# Antibody Fv design against a Nanohaloarchaea thioredoxin-domain protein

The target was a thioredoxin domain-containing protein from unclassified Candidatus Nanohaloarchaea, possibly one domain of a longer chain. Its site spanned helices, strands and loops, mixing hydrophobic and acidic side chains.

Target sequence: MTHDIDDVGFSAPAVTENDIFEYEFEGEGTTVLAFFPGAFTSVCTEEMCEFRDSLSELNDLGAEVLGVSVDTPFSLNEFREQYNLNFKLVSDNRKEIIDQYNVRTDFLEMGFTGLAQRAIFIVNDGEVVYSQVMDDPENLPDLDDLREALKEFSE

Starting Fv: VH: QVQLQQPGAELVKPGASVKLSCKASGYTSIIYTMNWVKQRPGQGLEWIGNILYYIGETNYNERFKSKATLTVDTSSSTAYMQLSSLTSDDSAVYYCARLDLDRPSQFYWGQGTLVTVSA VL: EIVMTQAAPSVPVTPGESVSISCRSSKSLLYDDGKNALYWFLQRPGQSPQLLIYRASNRASGVPDRFSGSGSGTAFTLRISRVEAEDVGVYYCLQVMFGKLTFGAGTKLELK

The predicted pose of the binder on its target:
Amino acid sequence: MTHDIDDVGFSAPAVTENDIFEYEFEGEGTTVLAFFPGAFTSVCTEEMCEFRDSLSELNDLGAEVLGVSVDTPFSLNEFREQYNLNFKLVSDNRKEIIDQYNVRTDFLEMGFTGLAQRAIFIVNDGEVVYSQVMDDPENLPDLDDLREALKEFSE
Amino acid sequence: QVQLQQPGAELVKPGASVKLSCKASGYTSIIYTMNWVKQRPGQGLEWIGNILYYIGETNYNERFKSKATLTVDTSSSTAYMQLSSLTSDDSAVYYCARLDLDRPSQFYWGQGTLVTVSA
Amino acid sequence: EIVMTQAAPSVPVTPGESVSISCRSSKSLLYDDGKNALYWFLQRPGQSPQLLIYRASNRASGVPDRFSGSGSGTAFTLRISRVEAEDVGVYYCLQVMFGKLTFGAGTKLELK
Repeated sequence: MTHDIDDVGFSAPAVTENDIFEYEFEGEGTTVLAFFPGAFTSVCTEEMCEFRDSLSELNDLGAEVLGVSVDTPFSLNEFREQYNLNFKLVSDNRKEIIDQYNVRTDFLEMGFTGLAQRAIFIVNDGEVVYSQVMDDPENLPDLDDLREALKEFSE
Repeated sequence: QVQLQQPGAELVKPGASVKLSCKASGYTSIIYTMNWVKQRPGQGLEWIGNILYYIGETNYNERFKSKATLTVDTSSSTAYMQLSSLTSDDSAVYYCARLDLDRPSQFYWGQGTLVTVSA
Repeated sequence: EIVMTQAAPSVPVTPGESVSISCRSSKSLLYDDGKNALYWFLQRPGQSPQLLIYRASNRASGVPDRFSGSGSGTAFTLRISRVEAEDVGVYYCLQVMFGKLTFGAGTKLELK
């Protein structure tokens, strides 16, 4: 599944500490894409805070981190501010990125359709080289496994 | 861990209204539904409706649309259900039950409030 | 409106036996992503309902592995292997499609 993604690039609104802007992702270098179902949900908050707390370590391994959800950029900006998230959040409000990475899922318990399945990908120089896609939304990705995979590209 | 606190019992007169509370404590997200469920003595579970906590959006079982009104008070982490125009058919245990968006294995239930409608 | 049917109102069982409880939905509960919007609960006498199975086949935290769920679409089964005395109670299936919930009528598990 992960190696079926031929075109890794996308354009979408993104948020950082100082700005909401149109962001172009081309896949050069090493990037961790962290897909999550929605801002302010229980497990998503825990996951994004773990990435925040690990960011300097991940940067030392040569990776940038992008959080991706289908929330509007305004909701993502509030989420970033409330939890002091220190990496870029990408708004896939048009749901094109979740389809591109084949991580579209539903939460019909609340009547929500077309959200991002919890997943992480490493994109290295235009290619997806690693993934964890969580079948159960309660399961957090294994960040120790992610760090081990990233060491392969820091050399 | 989430805990849901409900009063044990309410005794009310026919024709009156009652407002039942369900107070959440422990770690809580803001994206969840609070569901309300009726169970008459010796009978099964009947879903009344739910409310999406932060947004306040409600869904009702059609049979309860004119009977129940669901609200939340986010400042006190409390969900409410008001039952109107009470009759003996409304005598039942009423549960609140919480479901988080991304924790489907954790469908938490309160202990229930016994409502007795008696002249 | 989705109707949930549990055809058996009660099932007698001898401790140590295995038992299956059936649940049918009037409409498919299958998501586009291959998941089913079907939950199973146990209500023991005098207690609140307890979640056993979520999304048709996943055991909730703390539920023994003798409980398993199966099925897809419109037909679902809860299987209890090696029934114990503590398993006595009423078993409910629940659909959670599109933010609206419907319980089945319940199946009472009774020891012989």

All structures and binding changes were computed, and none was confirmed by measurement. H: and L: mark the binder's heavy and light chains, each numbered sequentially; residues without a prefix belong to the target. Each trial was compared with the parent, the best design up to that point.

## Trial 1: L:Arg55Leu

L:Arg55, in CDR-L2, formed a salt bridge with Glu109 and rested against Pro137. In predicted binding, leucine was a large step backward from the parent. No reliable complex emerged, probably because Glu109 had lost its positive partner.

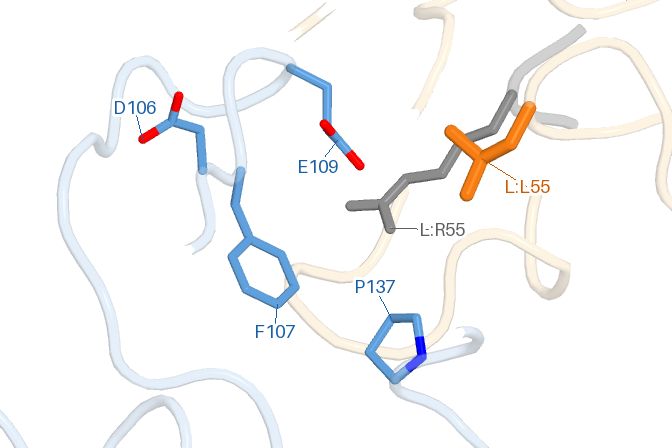
L:Arg55Leu near Glu109 and Pro137, with the old side chain gray, the new one orange and target residues blue. Only one of the repeated predictions is pictured each time, with dashes for its possible hydrogen bonds; the text counts only contacts that most of the models share.

## Trial 2: L:Lys35Asp

L:Lys35, in CDR-L1, hydrogen-bonded to the Asp135 backbone. The computed outcome of reversing its charge was strongly negative, and the binding mode became uncertain. Aspartate cannot donate that bond and was probably repelled by the acidic loop.

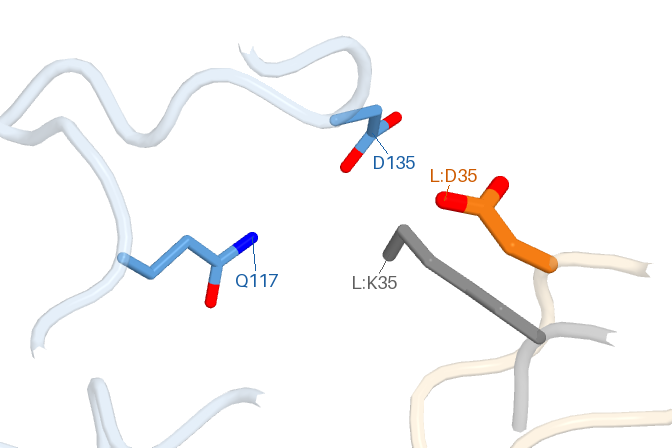
L:Lys35Asp near Gln117 and Asp135.

## Trial 3: L:Met97Ile

L:Met97, in CDR-L3, lay against Leu108. Isoleucine had essentially no predicted effect, and methionine stayed. The new side chain only grazed Leu108, suggesting that this packing mattered little or was offset by a new backbone bond between L:Gly99 and Glu109.

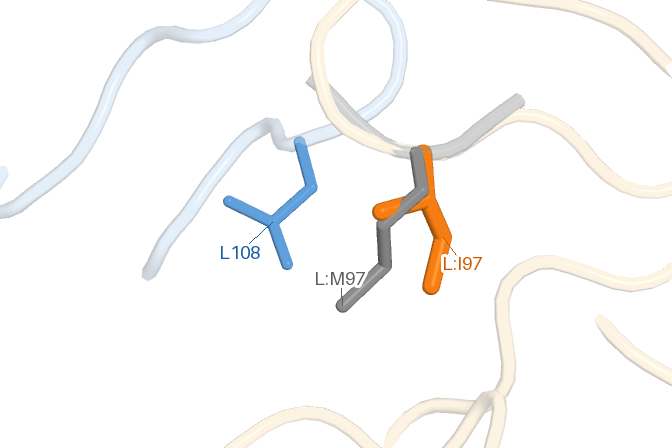
L:Met97Ile beside Leu108.

## Trial 4: H:Tyr27Arg

H:Tyr27, in CDR-H1, packed against Ser42. The arginine variant was predicted to bind more loosely. Arginine scarcely reached Ser42, while H:Ser29 lost contact with Thr41 and Ser42, and H:Ile31 with Phe40. The ring may have helped position the loop.

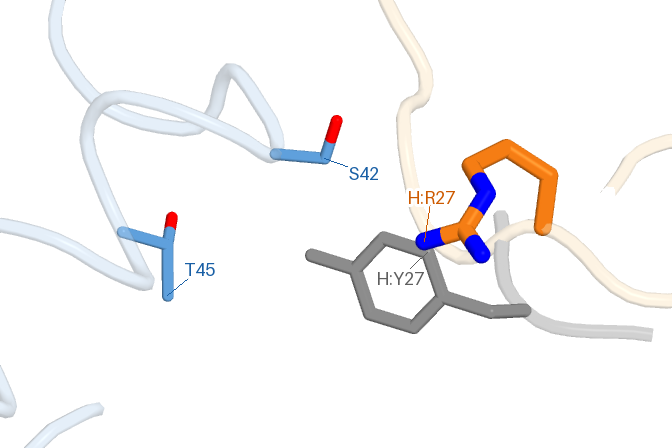
H:Tyr27Arg near Ser42 and Thr45.

## Trial 5: H:Ile31Val + L:Phe98Asp + L:Gly99Ala

H:Ile31, in CDR-H1, touched Phe40 and Thr41. In CDR-L3, L:Phe98 and L:Gly99 made backbone hydrogen bonds with Leu108, which the phenylalanine also packed against. Together the mutations increased predicted affinity, and this design became the parent.

Valine kept both contacts, and the backbone bonds survived the loss of the ring. L:Ala99 added packing against Met110, a plausible benefit, although no mutation was tested alone.

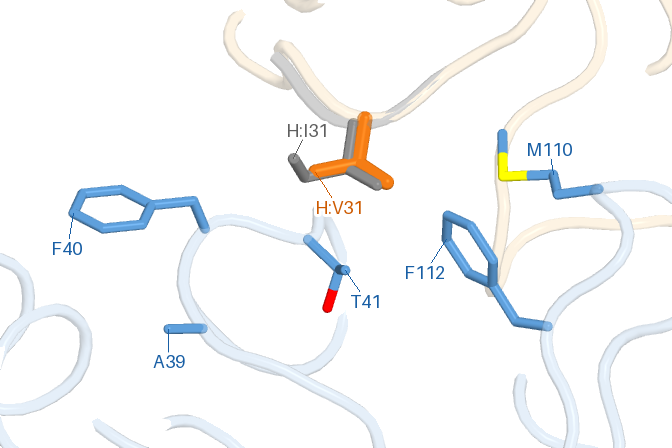
H:Ile31Val near Phe40, Thr41 and Phe112.

## Trial 6: H:Ser29Thr + H:Asp102Asn + H:Pro104His

H:Ser29, in CDR-H1, touched Ser42. In CDR-H3, H:Asp102 hydrogen-bonded to Thr41 and the backbone of Ser42, Val43 and Cys44, and paired with Arg118; H:Pro104 lay against Pro137. Predicted binding weakened sharply, leaving no dependable pose. Neutral asparagine would give up the salt bridge, though either other mutation could have contributed.

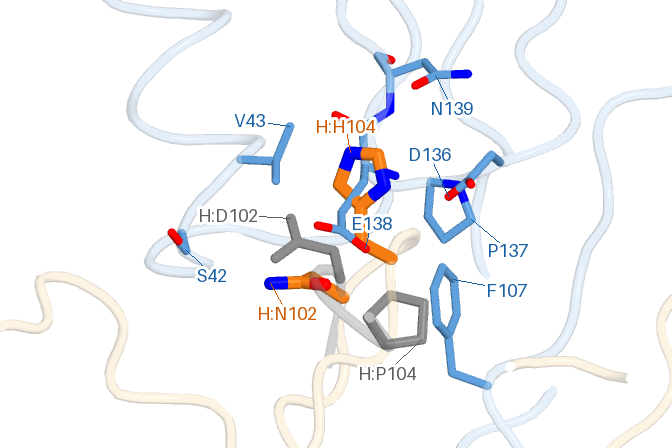
H:Asp102Asn + H:Pro104His laid onto the parent's pose, near Ser42, Val43 and Pro137.

## Trial 7: H:Asp102Asn + L:Tyr39Pro + L:Ala99Ser

H:Asp102 held the Thr41–Cys44 segment and Arg118. L:Tyr39, in CDR-L1, packed against and hydrogen-bonded to Glu109, and L:Ala99 contacted Leu108 and Met110. In modelled binding, the combination fell far behind the parent and could not be placed with confidence. The aspartate's charge was again a suspect, but proline also removed a Glu109 partner and may have distorted the backbone.

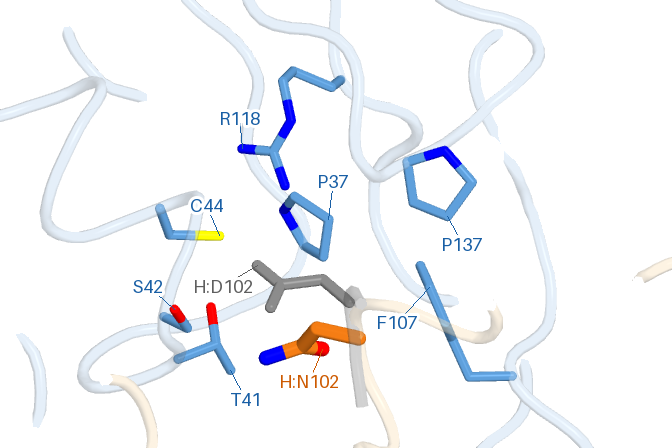
H:Asp102Asn laid onto the parent's pose, near Thr41, Cys44 and Arg118.

## Trial 8: H:Leu101Ile + L:Tyr54Met

H:Leu101, in CDR-H3, nestled among Thr41, Phe107, Met110 and Phe112. The framework residue L:Tyr54 touched and hydrogen-bonded to Asp136. The computed outcome was strongly negative, with no well-defined complex. Isoleucine's earlier branch may have fitted the hydrophobic patch poorly, and methionine lacked the hydroxyl; the two effects could not be separated.

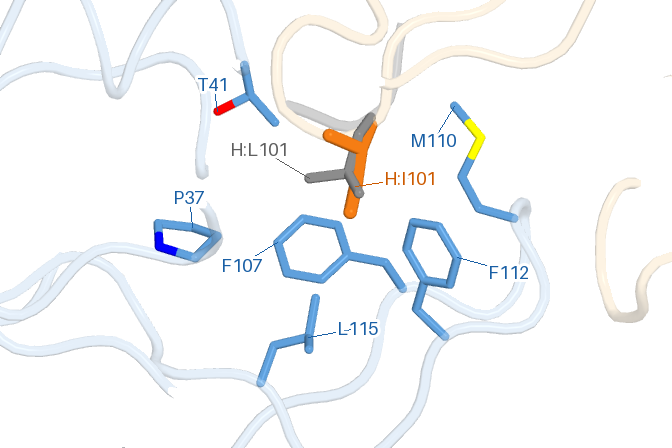
H:Leu101Ile among Thr41, Phe107, Met110 and Phe112.

## Trial 9: H:Ile55Tyr + L:Val96Leu

H:Ile55, in CDR-H2, had no consistent target contact, while L:Val96, in CDR-L3, touched Glu109. The pair was predicted to be favorable and was carried forward. H:Tyr55 reached Phe112 and L:Leu96 retained the Glu109 contact, though H:Val31 lost Phe40. Added aromatic packing might explain the gain, but neither mutation was isolated.

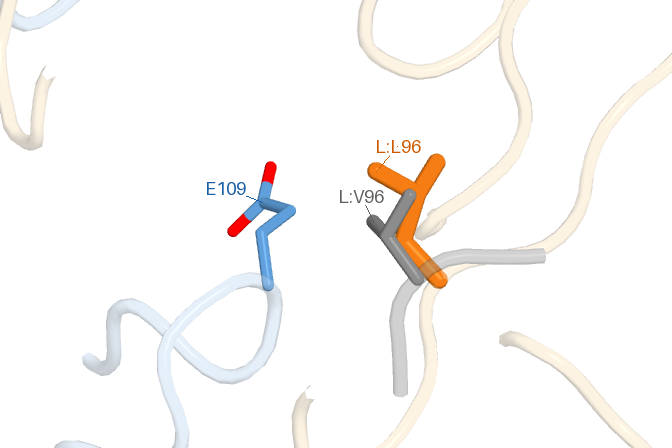
L:Val96Leu beside Glu109.

## Trial 10: H:Val31Leu + H:Arg103Leu + H:Ser105Tyr

H:Val31 touched Thr41. In CDR-H3, H:Arg103 paired with Glu46, hydrogen-bonded to Ser42 and lay against Val43 and Glu138, while H:Ser105 hydrogen-bonded to Glu138. The variant was expected to bind far more loosely and had no reliable pose. Losing the salt bridge and crowding Glu138 with a ring were both possible causes.

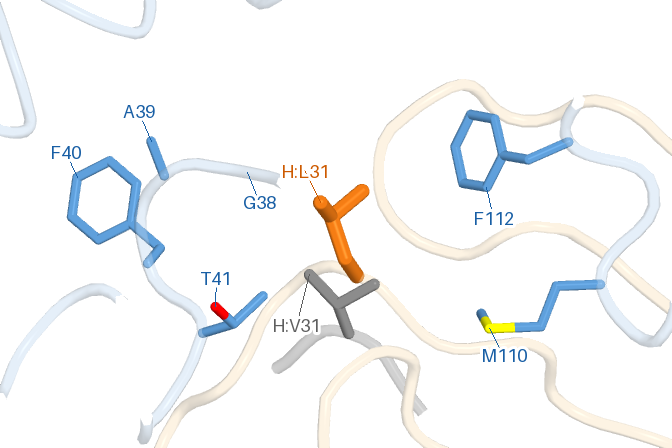
H:Val31Leu near Phe40, Thr41 and Phe112.

## Trial 11: H:Tyr32Arg + L:Asp33His + L:Asp98Glu

H:Tyr32, in CDR-H1, brushed Met110. L:Asp33, in CDR-L1, hydrogen-bonded to Thr105 and the Asp106 backbone, and L:Asp98 made a backbone bond with Leu108. These mutations decreased predicted affinity.

H:Arg32 remained marginal, and L:His33 bonded instead to Gln117 and the Arg104 backbone. L:Glu98 lost its hold on Leu108, and L:Tyr31 lost its hydrogen bonds to Leu108 and Glu109. That loosened grip probably outweighed the new contacts.

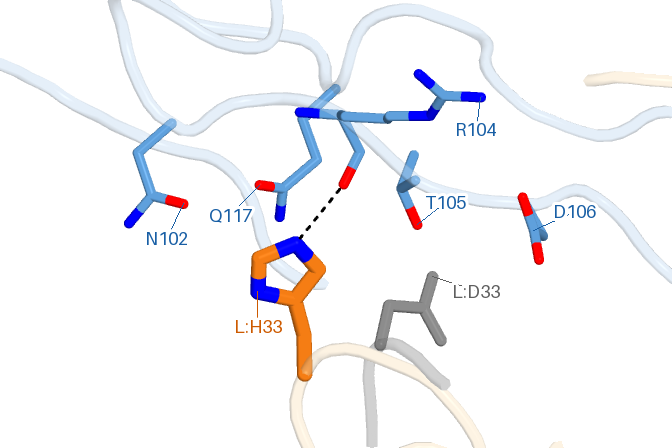
L:Asp33His near Arg104, Thr105, Asp106 and Gln117.

## Trial 12: L:Asp33Glu

L:Asp33 bonded to Thr105 and the Asp106 backbone. With glutamate, predicted binding improved greatly, and the variant became the parent.

L:Glu33 itself made no lasting contact. Elsewhere, H:Ser29 and H:Ile30 gained hydrogen bonds to the Phe40 backbone, and H:Leu99 shifted from Glu109 to Met110. Releasing the aspartate's bonds may have let the Fv settle differently, but other contacts were lost too, and the size of the gain remained unexplained.

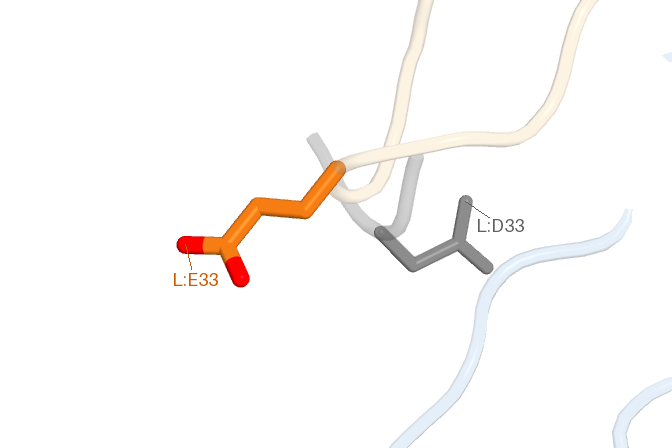
L:Asp33Glu with the old binder laid onto the new pose and no target residue close enough to draw.

## Trial 13: H:Thr33Leu + L:Asp98Val

H:Thr33, in CDR-H1, packed against Met110, and L:Asp98 bonded to the Leu108 backbone. In predicted binding, the pair was a major setback, and its pose was unresolved. Leucine may have crowded Met110, or valine may have disfavored the CDR-L3 backbone shape.

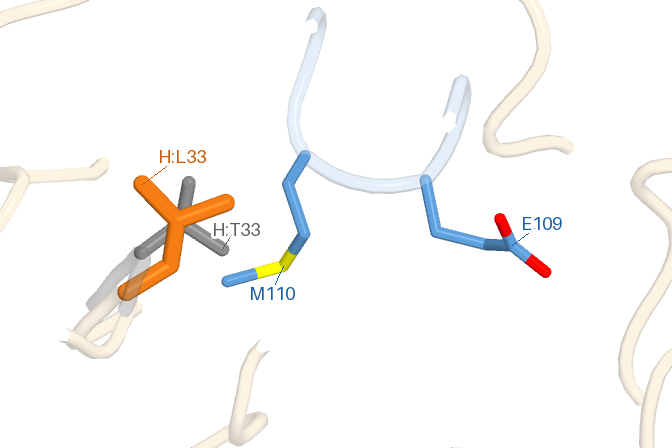
H:Thr33Leu near Glu109 and Met110.

## Trial 14: L:Ala37Lys

L:Ala37, in CDR-L1, sat against Glu109. The computed outcome for lysine was strongly negative. It formed a salt bridge with Glu109, but L:Tyr31 lost its hydrogen bonds to Glu109 and Leu108, and H:Leu101 lost contact with Leu115. Glu109 already paired with L:Arg55, so the long side chain probably disrupted more than it added.

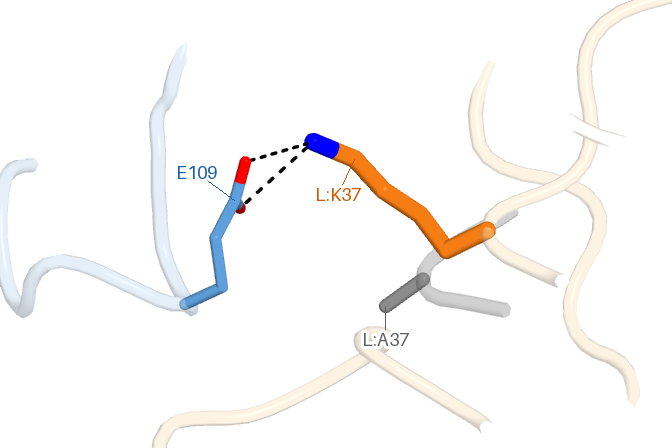
L:Ala37Lys beside Glu109.

## Trial 15: L:Tyr39His

In this parent, L:Tyr39 packed against Glu109. Histidine was predicted to be unfavorable. The shorter side chain hardly reached Glu109, and H:Ser29 and H:Leu101 also lost packing, suggesting that tyrosine's reach helped seat the Fv.

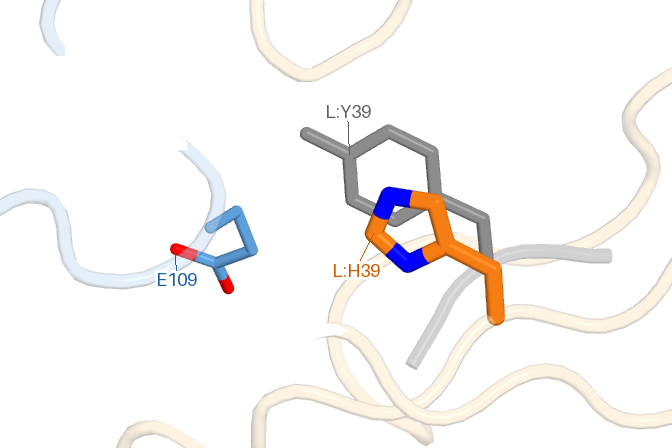
L:Tyr39His beside Glu109.

## Trial 16: H:Ser29Ile + H:Arg103Lys

H:Ser29 hydrogen-bonded to the Phe40 backbone and touched Thr41 and Ser42. H:Arg103 engaged Ser42, Val43 and Glu46. The variant was predicted to bind much more loosely, without a trustworthy pose. Isoleucine lacked serine's hydroxyl, and lysine kept the charge but not arginine's broad hydrogen-bonding group; either could have been responsible.

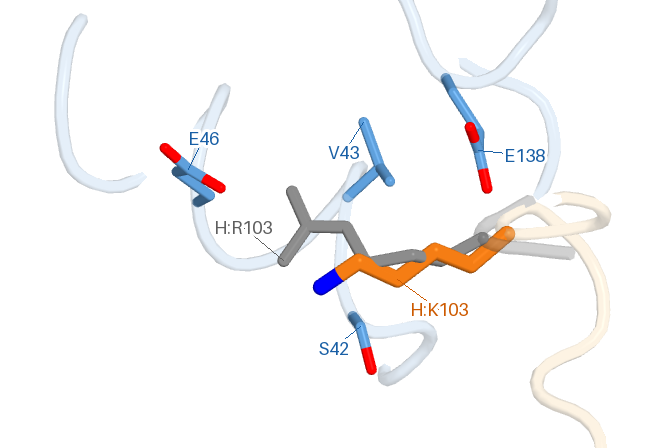
H:Arg103Lys near Ser42, Val43 and Glu46.

## Trial 17: L:Tyr54Trp

L:Tyr54 hydrogen-bonded to Asp136 and lay against both Asp136 and Glu138. Introducing tryptophan decreased predicted affinity. It still touched Asp136 but lost the hydrogen bond and the Glu138 contact, suggesting that the hydroxyl mattered more than ring size.

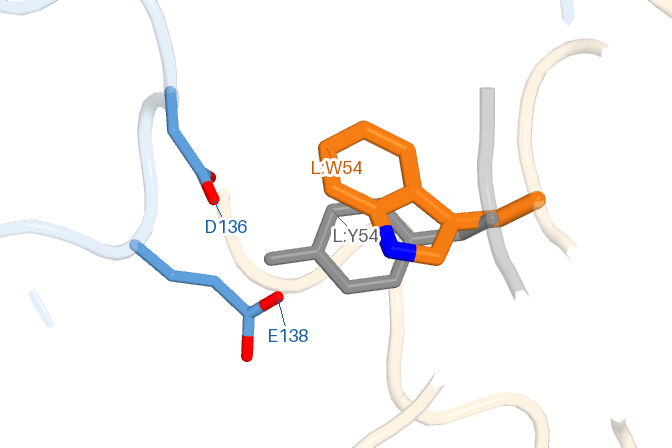
L:Tyr54Trp near Asp136 and Glu138.

## Final design

The best design came from trial 12 and carried H:Ile31Val + H:Ile55Tyr + L:Asp33Glu + L:Val96Leu + L:Phe98Asp + L:Gly99Ala. It was predicted to bind far better than the start, with a confidently modelled interface.

Final Fv: VH: QVQLQQPGAELVKPGASVKLSCKASGYTSIVYTMNWVKQRPGQGLEWIGNILYYYGETNYNERFKSKATLTVDTSSSTAYMQLSSLTSDDSAVYYCARLDLDRPSQFYWGQGTLVTVSA VL: EIVMTQAAPSVPVTPGESVSISCRSSKSLLYDEGKNALYWFLQRPGQSPQLLIYRASNRASGVPDRFSGSGSGTAFTLRISRVEAEDVGVYYCLQLMDAKLTFGAGTKLELK

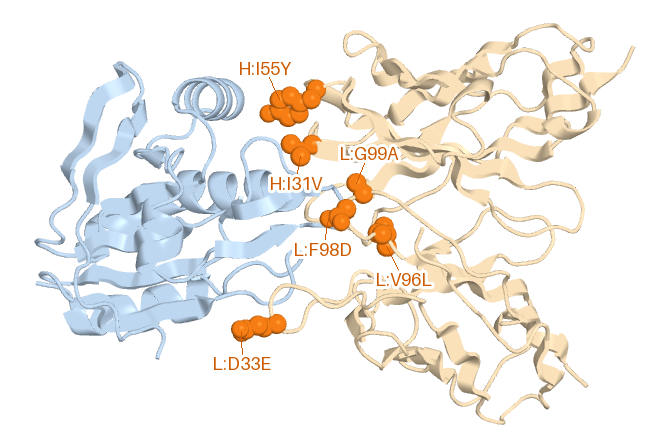
The whole final complex, with the target pale blue, the binder pale orange and side chains that differ from the start as orange spheres.

## What the target wants from a binder

The predictions favored a CDR-H3 with leucine at H:101 against Phe107, Met110 and Phe112, aspartate at H:102 for Thr41–Cys44 and Arg118, and arginine at H:103 for Glu46. Serines at H:29 and H:105 supplied hydrogen bonds to Phe40 and Glu138. These positions were changed only in combinations, so their individual importance remained an inference.

On the light chain, the predictions favored surrounding Glu109 with L:Arg55, L:Tyr31, L:Tyr39 and a small L:Ala37, while CDR-L3 bonded to the Leu108 backbone. They also favored tyrosine at L:54 for Asp136 and glutamate over aspartate at L:33, the one isolated gain.

The changes to avoid, by the same predictions, were removing the positive charge at L:55, putting an acid at L:35, replacing H:Tyr27 with arginine, and adding a salt bridge at the expense of existing hydrogen bonds.